# Mutating an antibody Fv against a JAB domain-containing protein

The target was a JAB domain-containing protein, possibly a single domain of it. Its site was a helical face and the neighboring loops.

Target sequence: MFQIEGKVEASLIMLMKDALPNEVGGIIVREREVHVLHNHSEHPHDEFLFYLSELKTAVLHYQVPLDRINEDVILWHTHPAGLIGPSRKDMQNRTPLKHHLVLTHVDGNLVPTWY

Starting Fv: VH: EVQLVESGGGLIQPGGSLRLSCVVSGFTSDLYTDSWIRQAPGKGLEWVSVIDNAGSTSYADSVKGRFTISRDSSQNTLYLQMNSLRAEDTAVYYCARIDLLQIAWGQGTLVTVSS VL: DIQMTQSPSPLSASVGDRVTITCQASQDVSGLLNWYQQKPGKAPKLLIHDASNLAAGVPSRFSGSGSGTDFTFTISSLQPEDIATYYCQQYYRPPYTFGGGTKVEIK

Every structure and binding outcome here was computed rather than measured. Residues are numbered sequentially along each chain, and binder residues are labeled heavy or light. Each trial was compared with the working design, the best so far.

## Trial 1: heavy S29L

Heavy S29L was predicted to leave binding about the same and was not kept. In CDR-H1, serine had only grazed target Pro96, and leucine found no lasting partner for its larger hydrophobic surface.

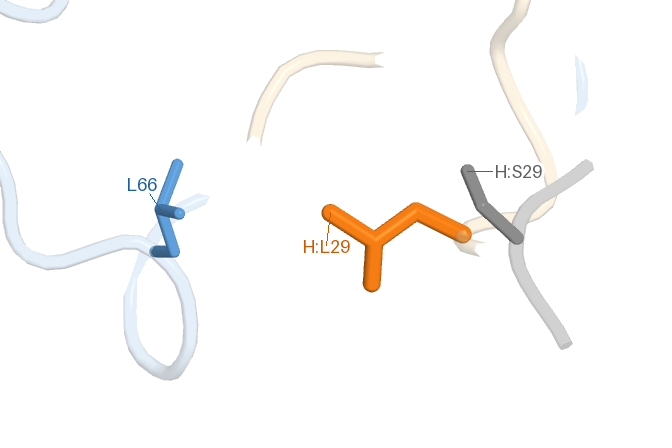
Heavy S29L, with the old binder overlaid on the new pose, shows the old side chain in gray, the new in orange and target Leu66 in blue. Only one of the repeated predictions is pictured each time, with dashes for its possible hydrogen bonds; the text counts only contacts that most of the models share.

## Trial 2: heavy N53A and L100F

With heavy N53A and L100F, modeled binding moved downward, and both were discarded. The variant could not be placed reliably. Heavy Asn53 in CDR-H2 had lacked steady contacts, while heavy Leu100 in CDR-H3 had nestled against target Leu52, Leu55 and Lys56. A rigid ring may have fitted poorly there, but neither mutation was isolated.

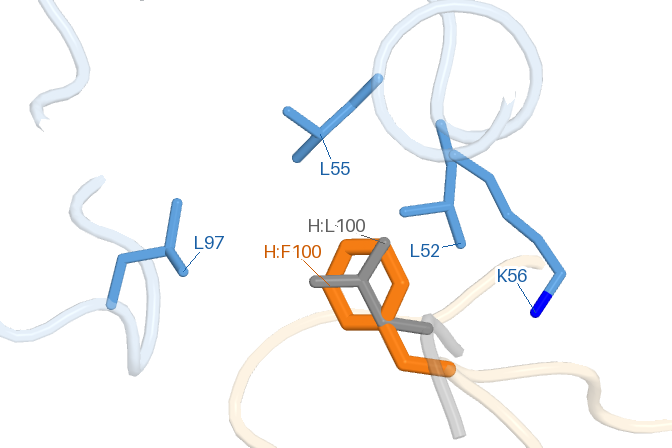
Heavy L100F is overlaid on the earlier pose beside target Leu52, Leu55, Lys56 and Leu97.

## Trial 3: heavy Y32F and light H49I

The complex bearing heavy Y32F and light H49I was predicted to be tighter, and this became the working design. Heavy Phe32 in CDR-H1 brushed target Leu52, as tyrosine had. In the framework, light Ile49 just reached target Leu66, where histidine had made no steady contact. Heavy Asp30 also gained contacts with target Gln92, Asn93 and Arg94. Less polar side chains may have suited the nearby leucines, though neither mutation could be credited alone.

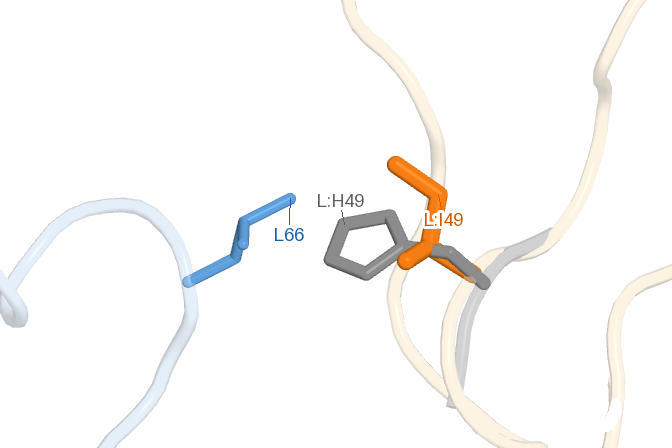
Light H49I appears near target Leu66, with the old binder overlaid on the new pose.

## Trial 4: light L32I

Light L32I was a large predicted regression and was dropped. Leucine in CDR-L1 had rested against target Ser53, Lys56 and Leu60, whereas isoleucine gave no dependable pose. Since the two are isomers, branching next to the backbone probably spoiled the fit.

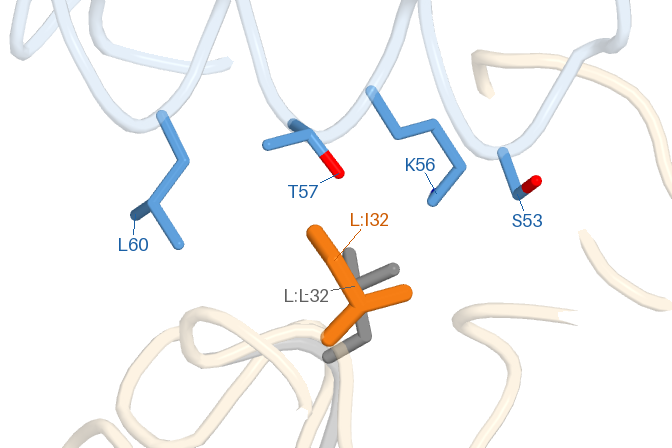
Light L32I is shown with target Ser53, Lys56, Thr57 and Leu60.

## Trial 5: heavy A54L

With heavy A54L, computed binding came out far stronger, and the mutation was carried forward. Alanine in CDR-H2 had touched only target Leu49, while leucine extended across Phe50 and Tyr51 too. Neighboring heavy Asn53 settled against target Tyr51 and Leu52. Covering this hydrophobic loop apparently outweighed the contacts lost from heavy Asp30 to target Gln92 and Arg94, and from light Leu32 to target Ser53.

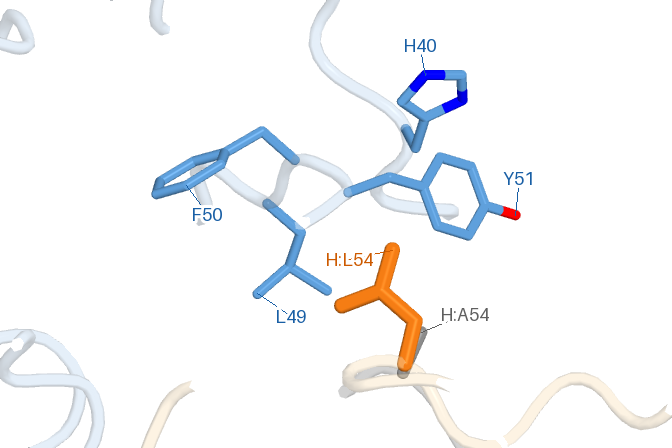
Heavy A54L is shown with target His40, Leu49, Phe50 and Tyr51.

## Trial 6: light D50E

Light D50E was predicted to reduce binding and was set aside. Glutamate preserved the CDR-L2 salt bridge to target Lys56 but lost aspartate's contact with target Leu60. Light Tyr91 stopped packing against that lysine, although heavy Asp99 gained a backbone hydrogen bond to it. The longer acid probably disturbed the fit around the charge pair.

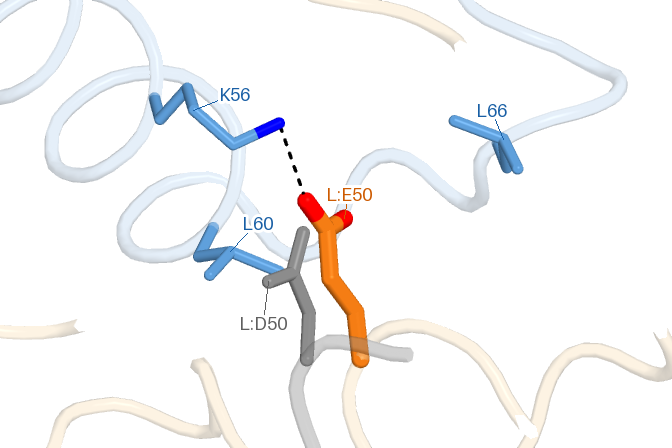
Light D50E is shown with target Lys56, Leu60 and Leu66.

## Trial 7: heavy N53L

After heavy N53L, modeled binding fell, so asparagine stayed. Its side chain had hydrogen-bonded to the backbone of target Phe50 and Leu52. Leucine, unable to do so, lay against target Phe50 and Thr95 in a shifted pose, with heavy Leu31 trading those residues for target Pro96. The amide seemed to hold the loops in register.

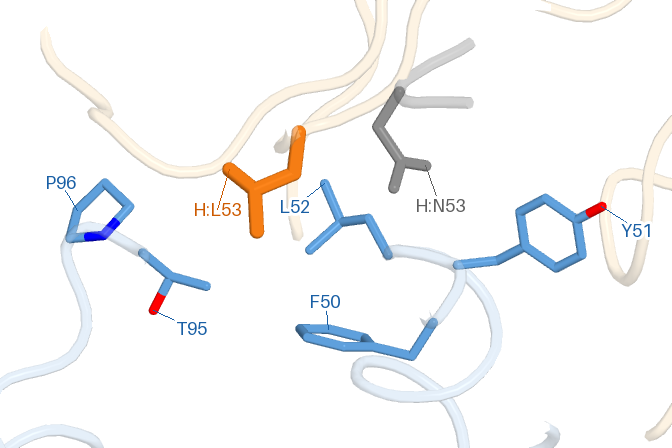
Heavy N53L is shown with target Phe50, Tyr51, Leu52, Thr95 and Pro96.

## Trial 8: heavy L101I

The predicted complex with heavy L101I was about as tight as before, and leucine remained. This CDR-H3 position exchanged packing against target Ile69 for glancing contacts with Lys56, Leu66 and Ile69, suggesting some tolerance of shape.

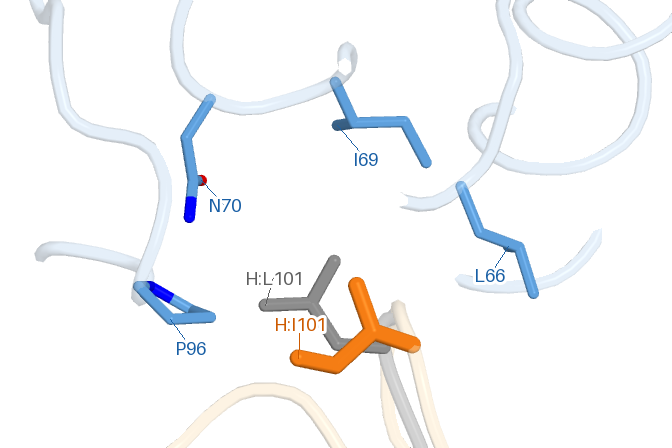
Heavy L101I is shown with target Leu66, Ile69, Asn70 and Pro96.

## Trial 9: heavy L54A and light S30N

Heavy L54A with light S30N was a steep predicted regression, and neither was kept. Alanine retained target Leu49 and Tyr51 but lost Phe50, and adjacent heavy Asp52 and Asn53 also lost packing. In CDR-L1, light Asn30 leaned on target Thr57, which serine had only skimmed. Trial 5 pointed to the loss of leucine as the likely cause, leaving the light mutation's effect unresolved.

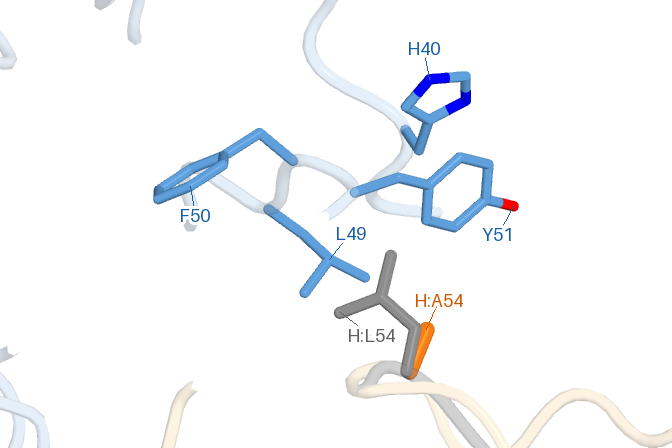
Heavy L54A is shown with target His40, Leu49, Phe50 and Tyr51.

## Trial 10: heavy L54V

With heavy L54V, computed binding came out weaker, and the working design stood. Valine still met target Leu49 and Tyr51 but no longer Phe50. Though hydrophobic, it probably covered too little of the loop.

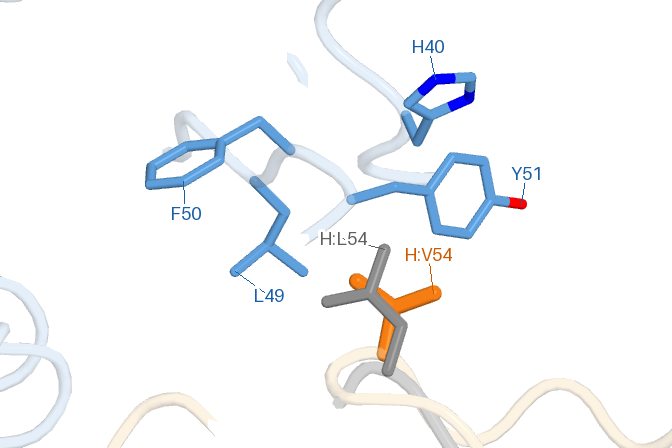
Heavy L54V is shown with target His40, Leu49, Phe50 and Tyr51.

## Trial 11: light N53S

Light N53S made little predicted difference and was not adopted. Serine in CDR-L2 still lay against target Leu66 but lacked asparagine's hydrogen bond to its backbone. That bond therefore appeared dispensable.

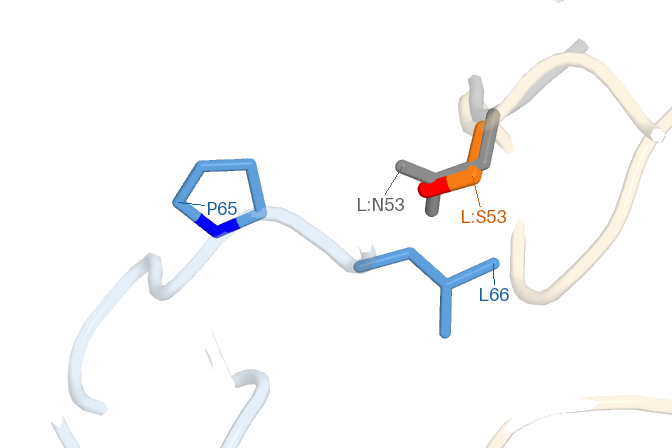
Light N53S is shown with target Pro65 and Leu66.

## Trial 12: heavy F32V

After heavy F32V, modeled binding rose, giving a new working design. Valine, like phenylalanine, only brushed target Leu52, and heavy Leu54 lost its contact with target Phe50. The contacts did not explain the gain, but they showed that heavy Leu54 did not need to reach Phe50.

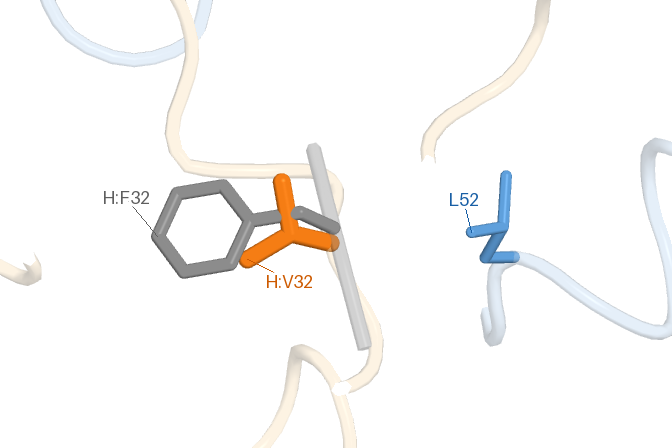
Heavy F32V is shown with target Leu52.

## Trial 13: heavy L54T

The complex bearing heavy L54T was predicted to be looser, so leucine was retained. Threonine touched the same target residues, Leu49 and Tyr51, but heavy Asp52 lost its hold on Tyr51. A shorter, more polar side chain likely buried this greasy surface less well.

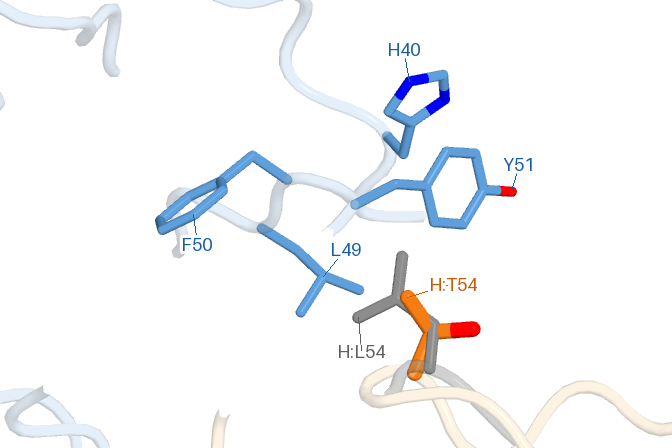
Heavy L54T is shown with target His40, Leu49, Phe50 and Tyr51.

## Trial 14: heavy L31M

Heavy L31M brought essentially no predicted change and was not kept. Flexible, nonpolar methionine reproduced leucine's CDR-H1 packing against target Phe50, Leu52 and Thr95. New contacts from heavy Ser29 to the target Arg94 backbone, and from heavy Asp99 to target Pro96, gave no evident advantage.

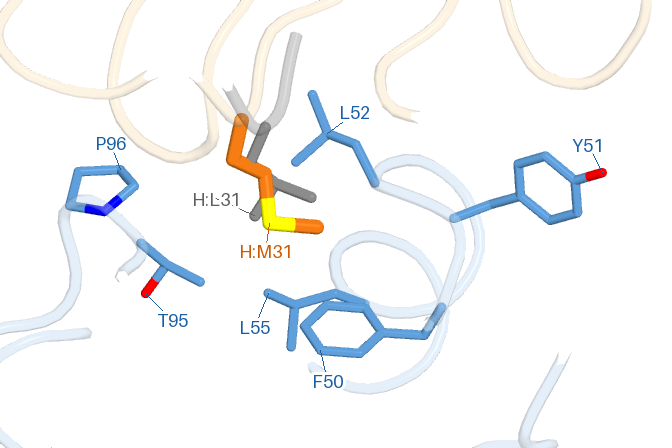
Heavy L31M is shown with target Phe50, Tyr51, Leu52, Leu55, Thr95 and Pro96.

## Trial 15: heavy N53V and light N53M

With heavy N53V and light N53M, computed binding came out far weaker, and both were dropped. No reliable pose emerged. The mutations removed amides that had bonded to the target backbone, at Phe50 and Leu52 for heavy and Leu66 for light. Trials 7 and 11 made the heavy mutation the likelier cause, without proving it.

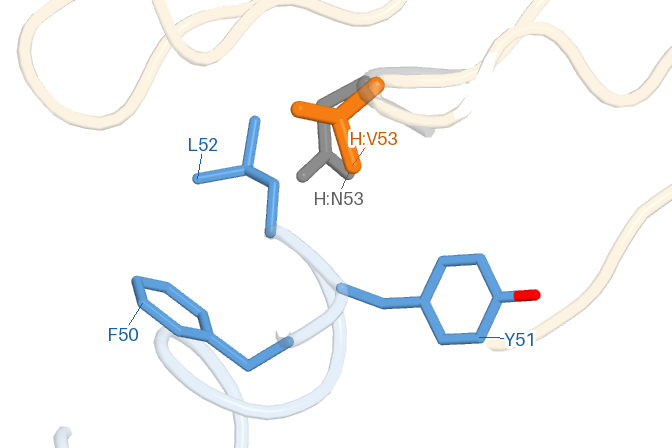
Heavy N53V is overlaid on the earlier pose beside target Phe50, Tyr51 and Leu52.

## Trial 16: heavy N53I

Heavy N53I was predicted to reduce binding sharply and was discarded. The model could not settle on a pose. Like leucine, isoleucine could not replace asparagine's hydrogen bonds to target Phe50 and Leu52, and its branching near the backbone may have added strain.

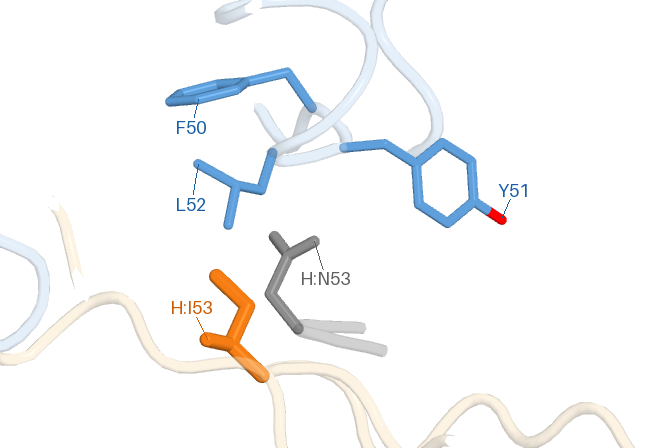
Heavy N53I is overlaid on the earlier pose beside target Phe50, Tyr51 and Leu52.

## The final design

The best design came from trial 12 and carried heavy Y32V, heavy A54L and light H49I. It had a confidently modeled interface and was predicted to bind far better than the start.

Final Fv: VH: EVQLVESGGGLIQPGGSLRLSCVVSGFTSDLVTDSWIRQAPGKGLEWVSVIDNLGSTSYADSVKGRFTISRDSSQNTLYLQMNSLRAEDTAVYYCARIDLLQIAWGQGTLVTVSS VL: DIQMTQSPSPLSASVGDRVTITCQASQDVSGLLNWYQQKPGKAPKLLIIDASNLAAGVPSRFSGSGSGTDFTFTISSLQPEDIATYYCQQYYRPPYTFGGGTKVEIK

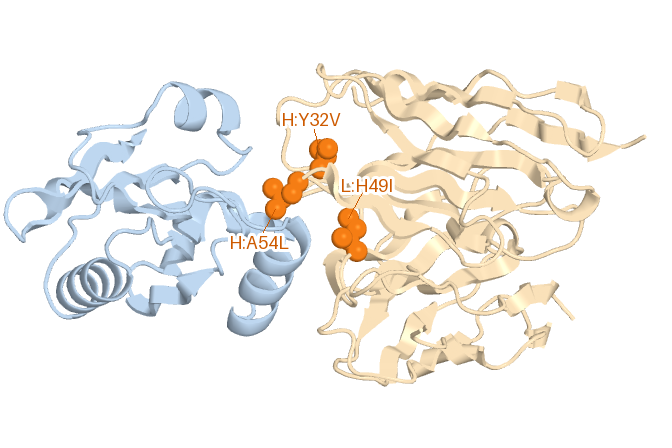
The final complex shows the target in pale blue, the binder in pale orange and side chains that differ from the start as orange spheres.

## What the target wanted

At the target stretch from Leu49 to Leu52, the predictions favored a hydrogen-bonding side chain beside a sizable hydrophobic one: heavy Asn53 for the backbone, and heavy Leu54 over Leu49 and Tyr51. They argued against aliphatic replacements for the first, and against alanine, valine or threonine for the second.

Around target Lys56 and Leu60, they favored light Asp50 over glutamate and light Leu32 over isoleucine, with light Tyr91 also holding the lysine. Heavy Leu100 lay against target Leu52, Leu55, Ile69 and Leu97, though it was never mutated alone.

Valine was preferred to phenylalanine at heavy 32, and light Ile49 offered nonpolar contact with target Leu66. Heavy 29, 31 and 101 and light 53 each tolerated a substitution. Elsewhere, the predictions warned against treating similar side chains as interchangeable, or trading an anchoring amide for hydrophobic bulk.